# Nanobody variants against the fimbrin calponin-homology domain

The target was the calponin-homology (CH) domain of *Dictyostelium discoideum* fimbrin: LPVEEILLRWFNYHLAAAGSQRRVKNFSGDIKDSECYTILLKQIAPKDAGVETSALNISNLDQRAVKVLENADKLGCKKFLKPKDIVTGFQKLNLAFVANLFNTHP

The starting nanobody, numbered sequentially along its chain, was: EVQLVESGGGLVQPGRSLTLSCAASGFNLFYNRHGWYRQAPGKQRELVAAIKGGSTYYADSVKGRFTISRDNAKNSIYLQMNSLRPEDTALYYCARIALGGNIDNNVWGQGTQVTVSS

Computed backbone of the complex, before any changes:
């Protein structure tokens, strides 16, 4: 399987396990609203990491993306992704970010 | 497995209030969009209010009078209906709202009747 397909299947496994109807078919348009990332990070995080779903209570997409990256930082996955990369759906960087999450928190 | 059960409907006089309740089982309320629809006789089913995460929606005809809320611990959704009018008379349905916009893909409750009459 291509790496992108493996990551999509893994991402969607966690979305389904969380009870969400959301699924991602790409790392561009489908991640822009930060909803799927918020759910994924909550699913993969240790219970005591302090990862929150509070981004889902925020309407501003930039602020939601900031919250996603704050949560990712709690998991040690903070480096290169910026809120703008999420909101604009920059596929290359989002794919790399998801790969890092997969490799460190399977 | 996945079920929604409404309650709280009834006959009330204009200007009075009612609270509708919707108990959900088999899925997570917080991550999904939920709402109340209503269908008056001879009319099409219309979305009245919806909630997902911290965001809410209200139809113009009910803004300021109706409030949707969610209790994640009780896995329940509520519709507080104030200042009821005869035109609010309808069968009210709770729903888990499908992502694609096709209401046939919603998960529906059985409905609870609200009648507003003098």
């Amino acid at each position: 399987l291509p790496v992108e397909e493996i990551l999509l299947r893994w991402f969607n496994y966690h979305l389904a396990a969380a009870g969400s109807q959301r699924r991602v078919k790409n790392f561009s348009g489908d991640i822009k609203d930060s909803e799927c990332y918020t759910i994924l990070l909550k699913q993969i995080a240790p219970k005591d990491a302090g990862v929150e779903t509070s981004a889902l209570n925020i309407s501003n997409l930039d602020q939601r993306a900031v919250k996603v990256l704050e949560n990712a930082d709690k998991l040690g996955c903070k480096k290169f992704l910026k809120p703008k990369d999420i909101v604009t759906g920059f596929q290359k960087l989002n794919l790399a970010f998801v790969a890092n999450l997969f490799n460190t928190h399977p | 497995e996945v079920q929604l059960v409404e309650s709280g409907g009834g006959l009330v006089q204009p200007g009075r209030s009612l609270t509708l309740s919707c108990a959900a089982s088999g899925f997570n309320l917080f991550y999904n969009r939920h709402g109340w629809y209503r269908q008056a006789p001879g009319k099409q089913r219309e979305l009245v209010a919806a909630i997902k995460g911290g965001s809410t929606y209200y139809a113009d005809s009910v803004k300021g009078r109706f409030t949707i809320s969610r209790d994640n611990a009780k896995n329940s959704i509520y519709l507080q209906m104030n200042s009821l009018r005869p035109e609010d008379t309808a069968l009210y349905y709770c729903a888990r709202i499908a992502l694609g916009g096709n209401i046939d893909n919603n998960v529906w409750g059985q409905g609870t009747q609200v009648t507003v009459s003098s």

All structures and binding outcomes described here were computed rather than measured.

## F30->I and K52->Y

Pairing F30->I in CDR1 with K52->Y in CDR2 left the ranking essentially unchanged, and the starting design remained the incumbent. Position 30 moved its packing from target L56 to T53. Tyrosine replaced a salt bridge to target E35 with hydrogen bonding and packing, and removed a positive charge near target R22. Binder G54 and R96 lost contacts, so gains and losses may have cancelled.

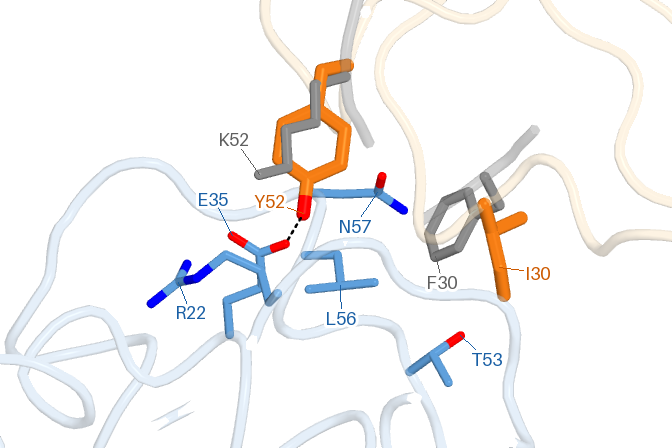
F30->I and K52->Y near target E35, T53 and L56, with old side chains gray, new ones orange and target residues blue. These views use one predicted model apiece and draw its polar contacts as dashes; the description keeps to bonds found in a majority of the models.

## N28->T and F30->E

The variant with N28->T and F30->E ranked better and became the incumbent. In CDR1, packing against target G19 and L56 gave way to hydrogen bonds, from T28 to the target's A18 backbone and from E30 to target T53. Polar partners apparently suited this surface, although the pairing isolated neither edit.

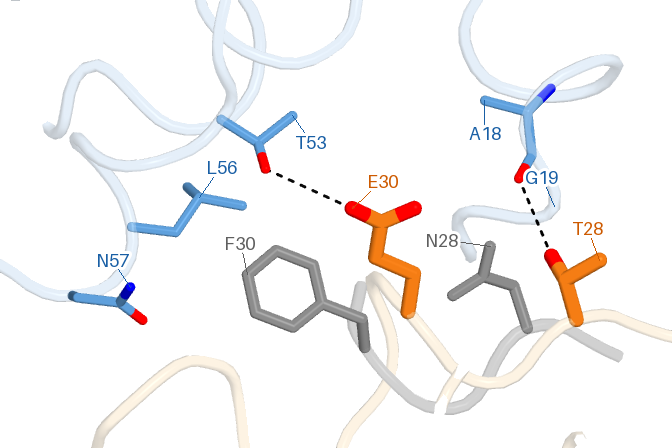
N28->T and F30->E with target A18, G19, T53 and L56.

## E30->G

With E30->G, the nanobody was far less likely to bind, by the model. No reliable pose emerged. Glycine lacked the carboxylate that had bonded to target T53, and it may also have loosened CDR1.

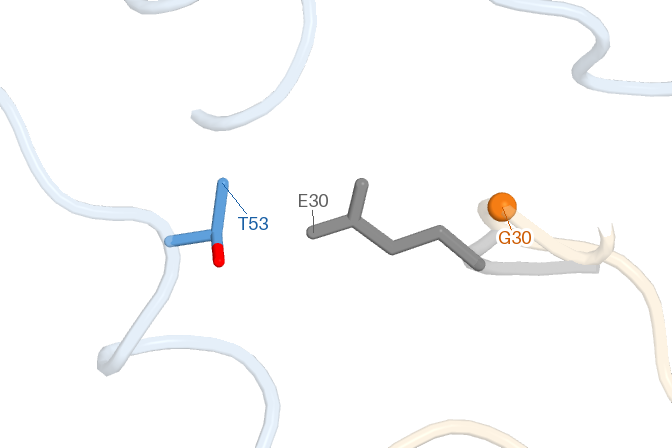
E30->G overlaid on the incumbent's pose, beside target T53.

## I97->F

The CDR3 edit I97->F underperformed in silico. Position 97 kept its backbone hydrogen bond to target Q21, but binder N32 stopped packing against that residue. The ring added no contact and perhaps disturbed its neighbours.

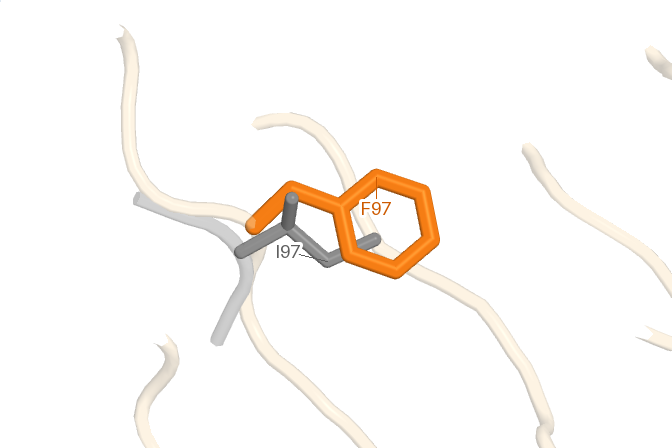
Close-up of I97->F in the nanobody.

## T28->Y

T28->Y ranked worse than the incumbent. Threonine had hydrogen-bonded to the backbone of target A18, which tyrosine only grazed. Its hydroxyl probably lay too far from the main chain to serve the same purpose.

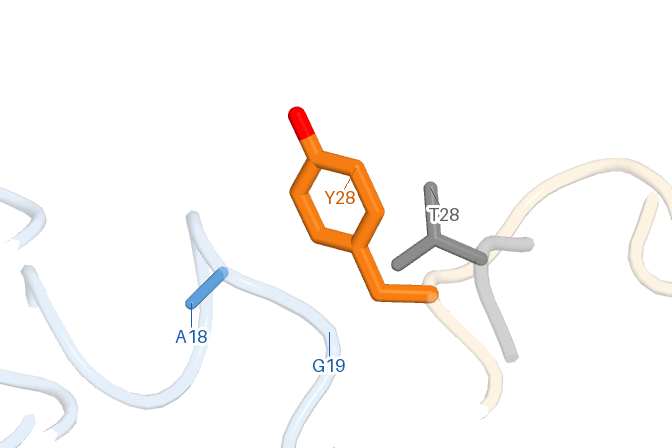
T28->Y beside target A18 and G19.

## A98->Y and L99->Y

Together, A98->Y and L99->Y in CDR3 lowered the predicted likelihood of binding. Position 98 still only brushed target Q21, and position 99 still rested against target Q21 and R22. Binder K52 no longer sat near the like-charged R22, but E30 lost its bond to target T53, a possible cost of accommodating larger rings.

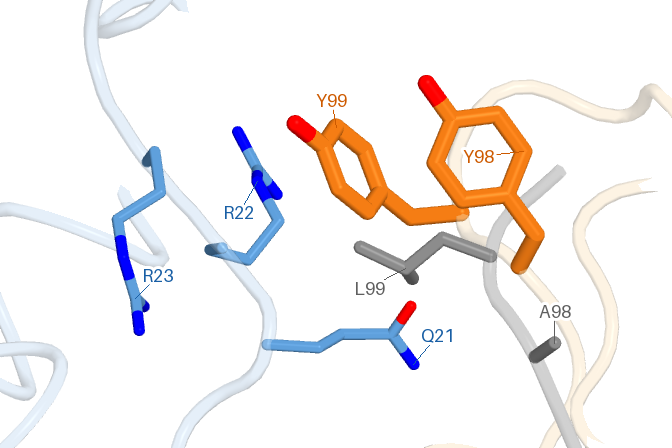
A98->Y and L99->Y with target Q21, R22 and R23.

## K52->Y and A98->S

The variant combining K52->Y with A98->S ranked worse. Tyrosine again traded the salt bridge with target E35 for a hydrogen bond and packing, while serine, like alanine, hardly reached target Q21. Binder G54 gained a backbone bond to target L56, and N32 lost its packing on Q21. Neither edit could be blamed separately.

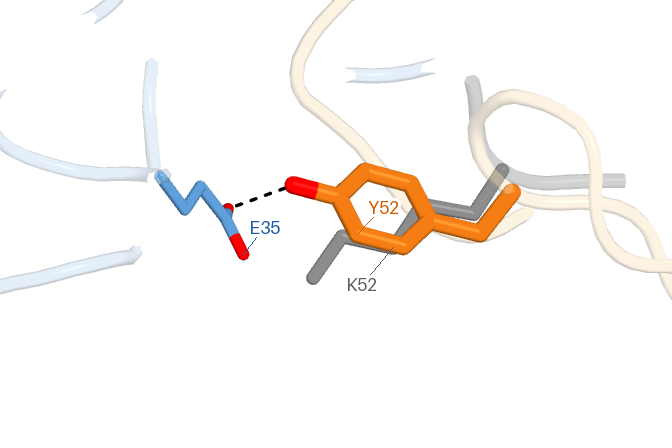
K52->Y beside target E35.

## E30->D and A98->I

E30->D with A98->I underperformed by a wide margin in silico, and the complex could not be placed with confidence. Aspartate kept the charge but may have been too short to reach target T53. Alternatively, branched isoleucine may have crowded CDR3 near target Q21.

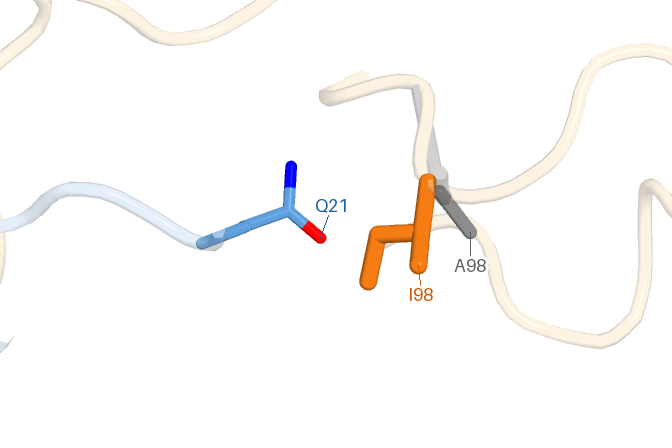
A98->I overlaid on the incumbent's pose, near target Q21.

## G54->N and L99->T

Introducing G54->N and L99->T made binding less likely, by the model. In CDR2, asparagine bonded to and packed against target N57, which glycine had engaged through its backbone. In CDR3, the smaller, more polar threonine kept contact with target Q21 but lost R22. Either that loss or the loss of glycine's flexibility could have been responsible.

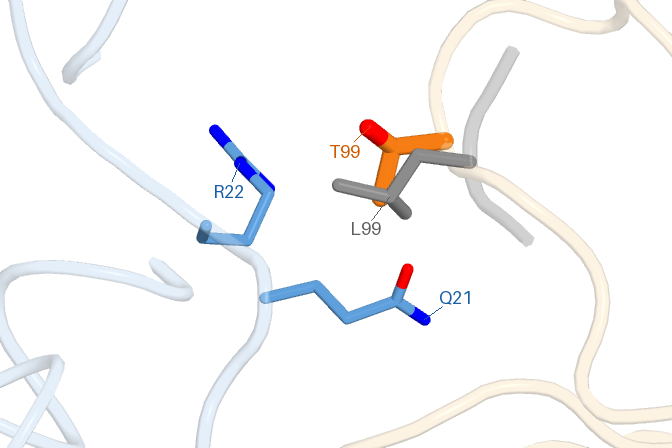
L99->T with target Q21 and R22.

## H34->M

H34->M outperformed the incumbent in silico and was carried forward. Neither residue at this CDR1 position touched the target consistently, suggesting an indirect effect. Binder E30 gained packing on target L56, and R70 bonded to target N57 as G54 ceased to. Binder N32 lost its packing on target Q21 and its bond to that residue's backbone. These mixed changes offered no clear explanation.

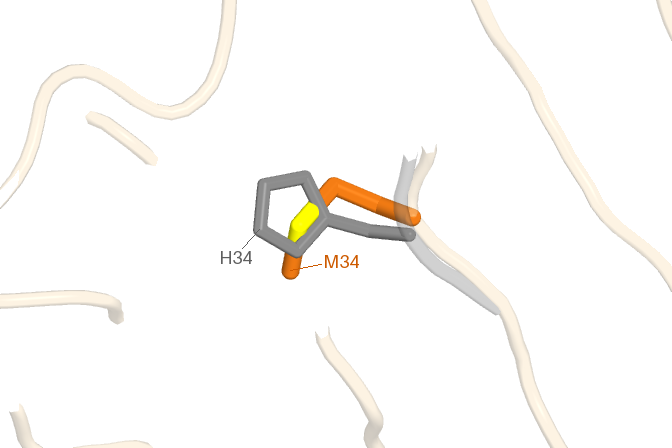
Close-up of H34->M in the nanobody.

## L29->V

The L29->V variant ranked far better and became the incumbent. Position 29 had no persistent target contact before or after, but its neighbours closed in: F27 and T28 packed against target G19, and T28 formed a backbone-to-backbone hydrogen bond with it. Binder R70 released target N57. The smaller, beta-branched valine plausibly reshaped CDR1 to fit the target loop.

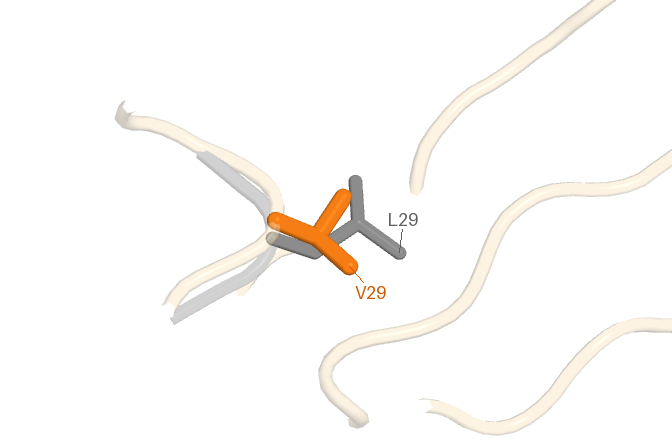
Close-up of L29->V in the nanobody.

## T28->N and E30->A

Combining T28->N with E30->A made predicted binding far less likely, and no dependable pose was found. Threonine had engaged target A18 and G19, while glutamate had engaged target T53 and L56. Alanine could offer neither glutamate's reach nor its side-chain hydrogen bonding.

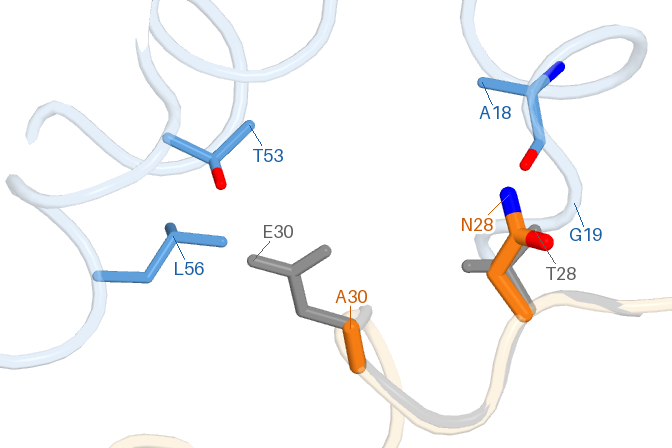
T28->N and E30->A overlaid on the incumbent's pose, with target A18, G19, T53 and L56.

## T28->N

Alone, T28->N ranked about level with the incumbent, which was retained. Asparagine lost the bond to target A18 but preserved the backbone bond and packing with target G19. The A18 bond therefore seemed dispensable here, pointing to E30->A as the main liability in the preceding pair.

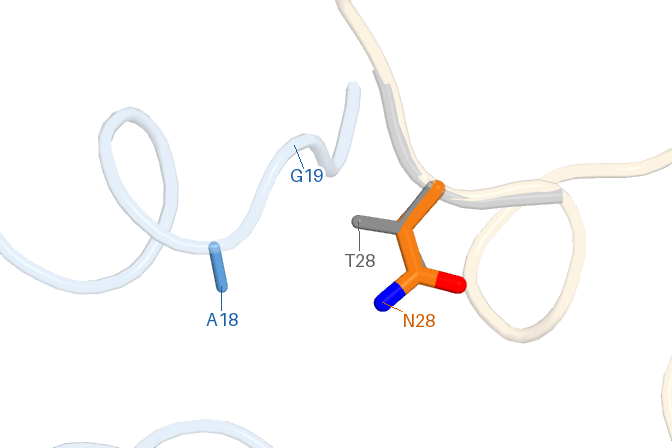
T28->N beside target A18 and G19.

## N32->Q

The CDR1 edit N32->Q ranked far worse and yielded no trustworthy pose. Asparagine had hydrogen-bonded to the target's G19 and Q21. Glutamine carried the same amide one methylene further out, suggesting that these bonds depended on precise spacing.

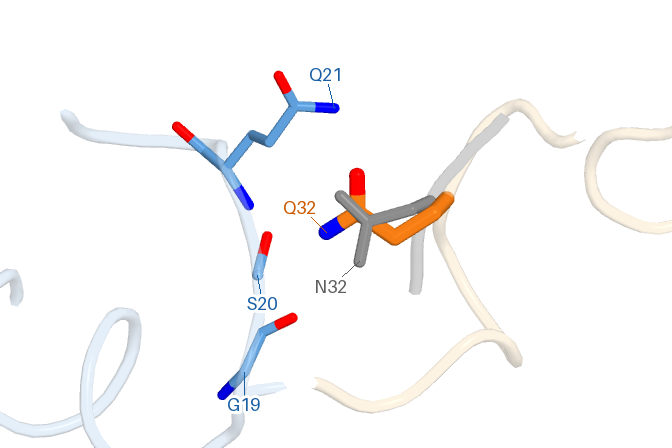
N32->Q overlaid on the incumbent's pose, with target G19, S20 and Q21.

## G53->K and L99->Y

G53->K with L99->Y underperformed heavily in silico. Lysine packed against target L56 and N57, which glycine had only skimmed, and bonded to target T53. Tyrosine retained packing on target Q21 and R22 and added hydrogen bonds to both. Although binder E30 lost its packing on L56, the contacts did not explain so large a decline.

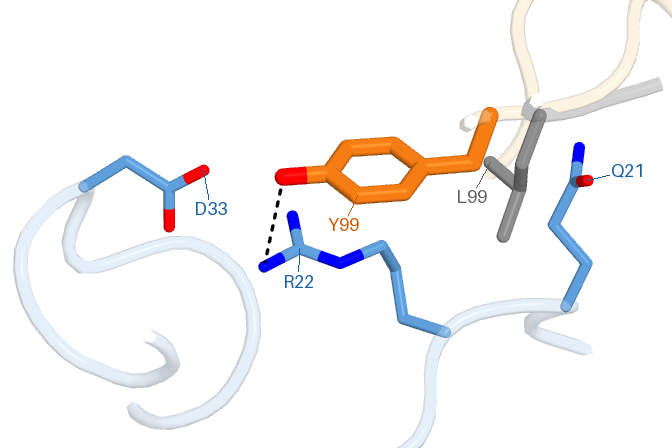
L99->Y with target Q21, R22 and D33.

## G53->L

By the model, G53->L was far less likely to bind, even though leucine turned a glancing contact with target L56 into packing. Both variants with a side chain here fared badly, so CDR2 may have needed glycine's small size or backbone freedom.

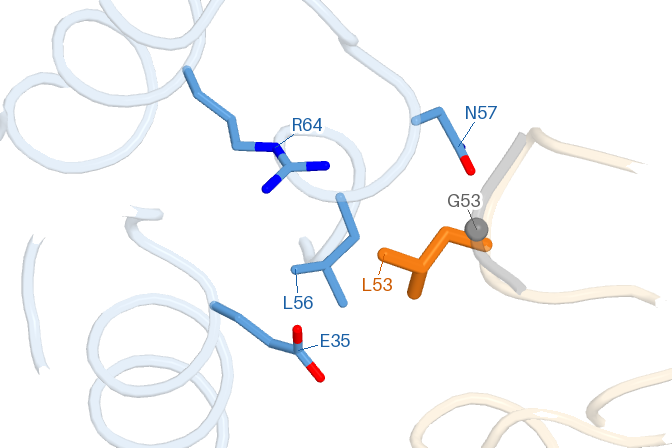
G53->L among target E35, L56, N57 and R64.

## R96->E

The charge reversal R96->E in CDR3 ranked far worse. Arginine had lain against target Q21, whereas glutamate found no lasting partner. The pose shifted, with binder F27 losing its packing on target G19 and N32 its bond to Q21. Arginine's length or charge may have helped to orient the nanobody.

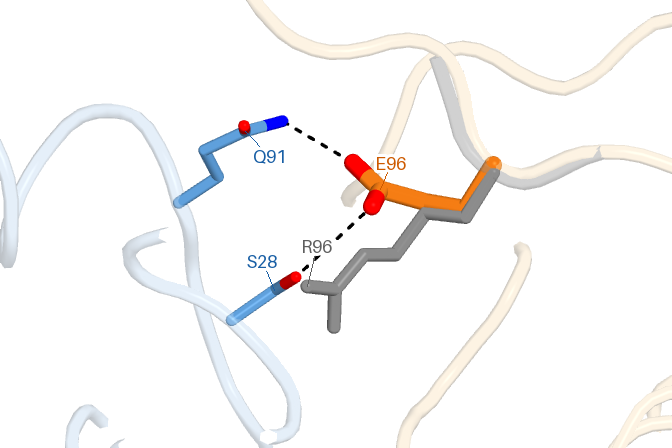
R96->E near target S28 and Q91, with the incumbent overlaid on the new pose.

## The final design: N28->T, L29->V, F30->E and H34->M

The best design overall ranked far better than the start and had a confidently predicted interface. Its sequence was: EVQLVESGGGLVQPGRSLTLSCAASGFTVEYNRMGWYRQAPGKQRELVAAIKGGSTYYADSVKGRFTISRDNAKNSIYLQMNSLRPEDTALYYCARIALGGNIDNNVWGQGTQVTVSS

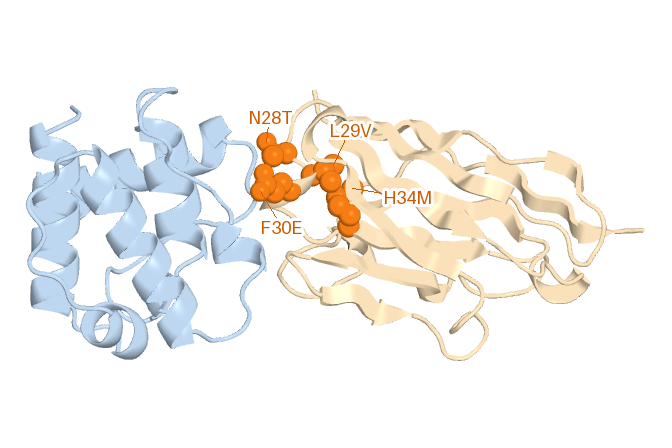
The final complex, with the target pale blue, the nanobody pale orange and side chains that differ from the start as orange spheres.

The predictions favored a binder whose CDR1 lay closely against the target loop from G19 to Q21. Binder F27 and either threonine or asparagine at 28 met G19, while N32 supplied a short amide for hydrogen bonding. Glutamate at 30 offered both a polar tip for target T53 and a chain to pack against L56. The aromatic Y31, never varied, spanned target A18, S20, I39, T53 and L56. Valine at 29 and methionine at 34 appeared to support these contacts indirectly.

Beyond CDR1, the predictions favored keeping glycine at 53, with R96, the I97 backbone and the aliphatic L99 gathered around target Q21. Binder K52 paired with target E35, although the need for its charge was never isolated. The changes to avoid were shortening E30, lengthening N32, reversing the charge of R96, and adding bulk at 28, 53 or 97. Larger residues at 98 and 99 were also disfavored, though only tested in combinations.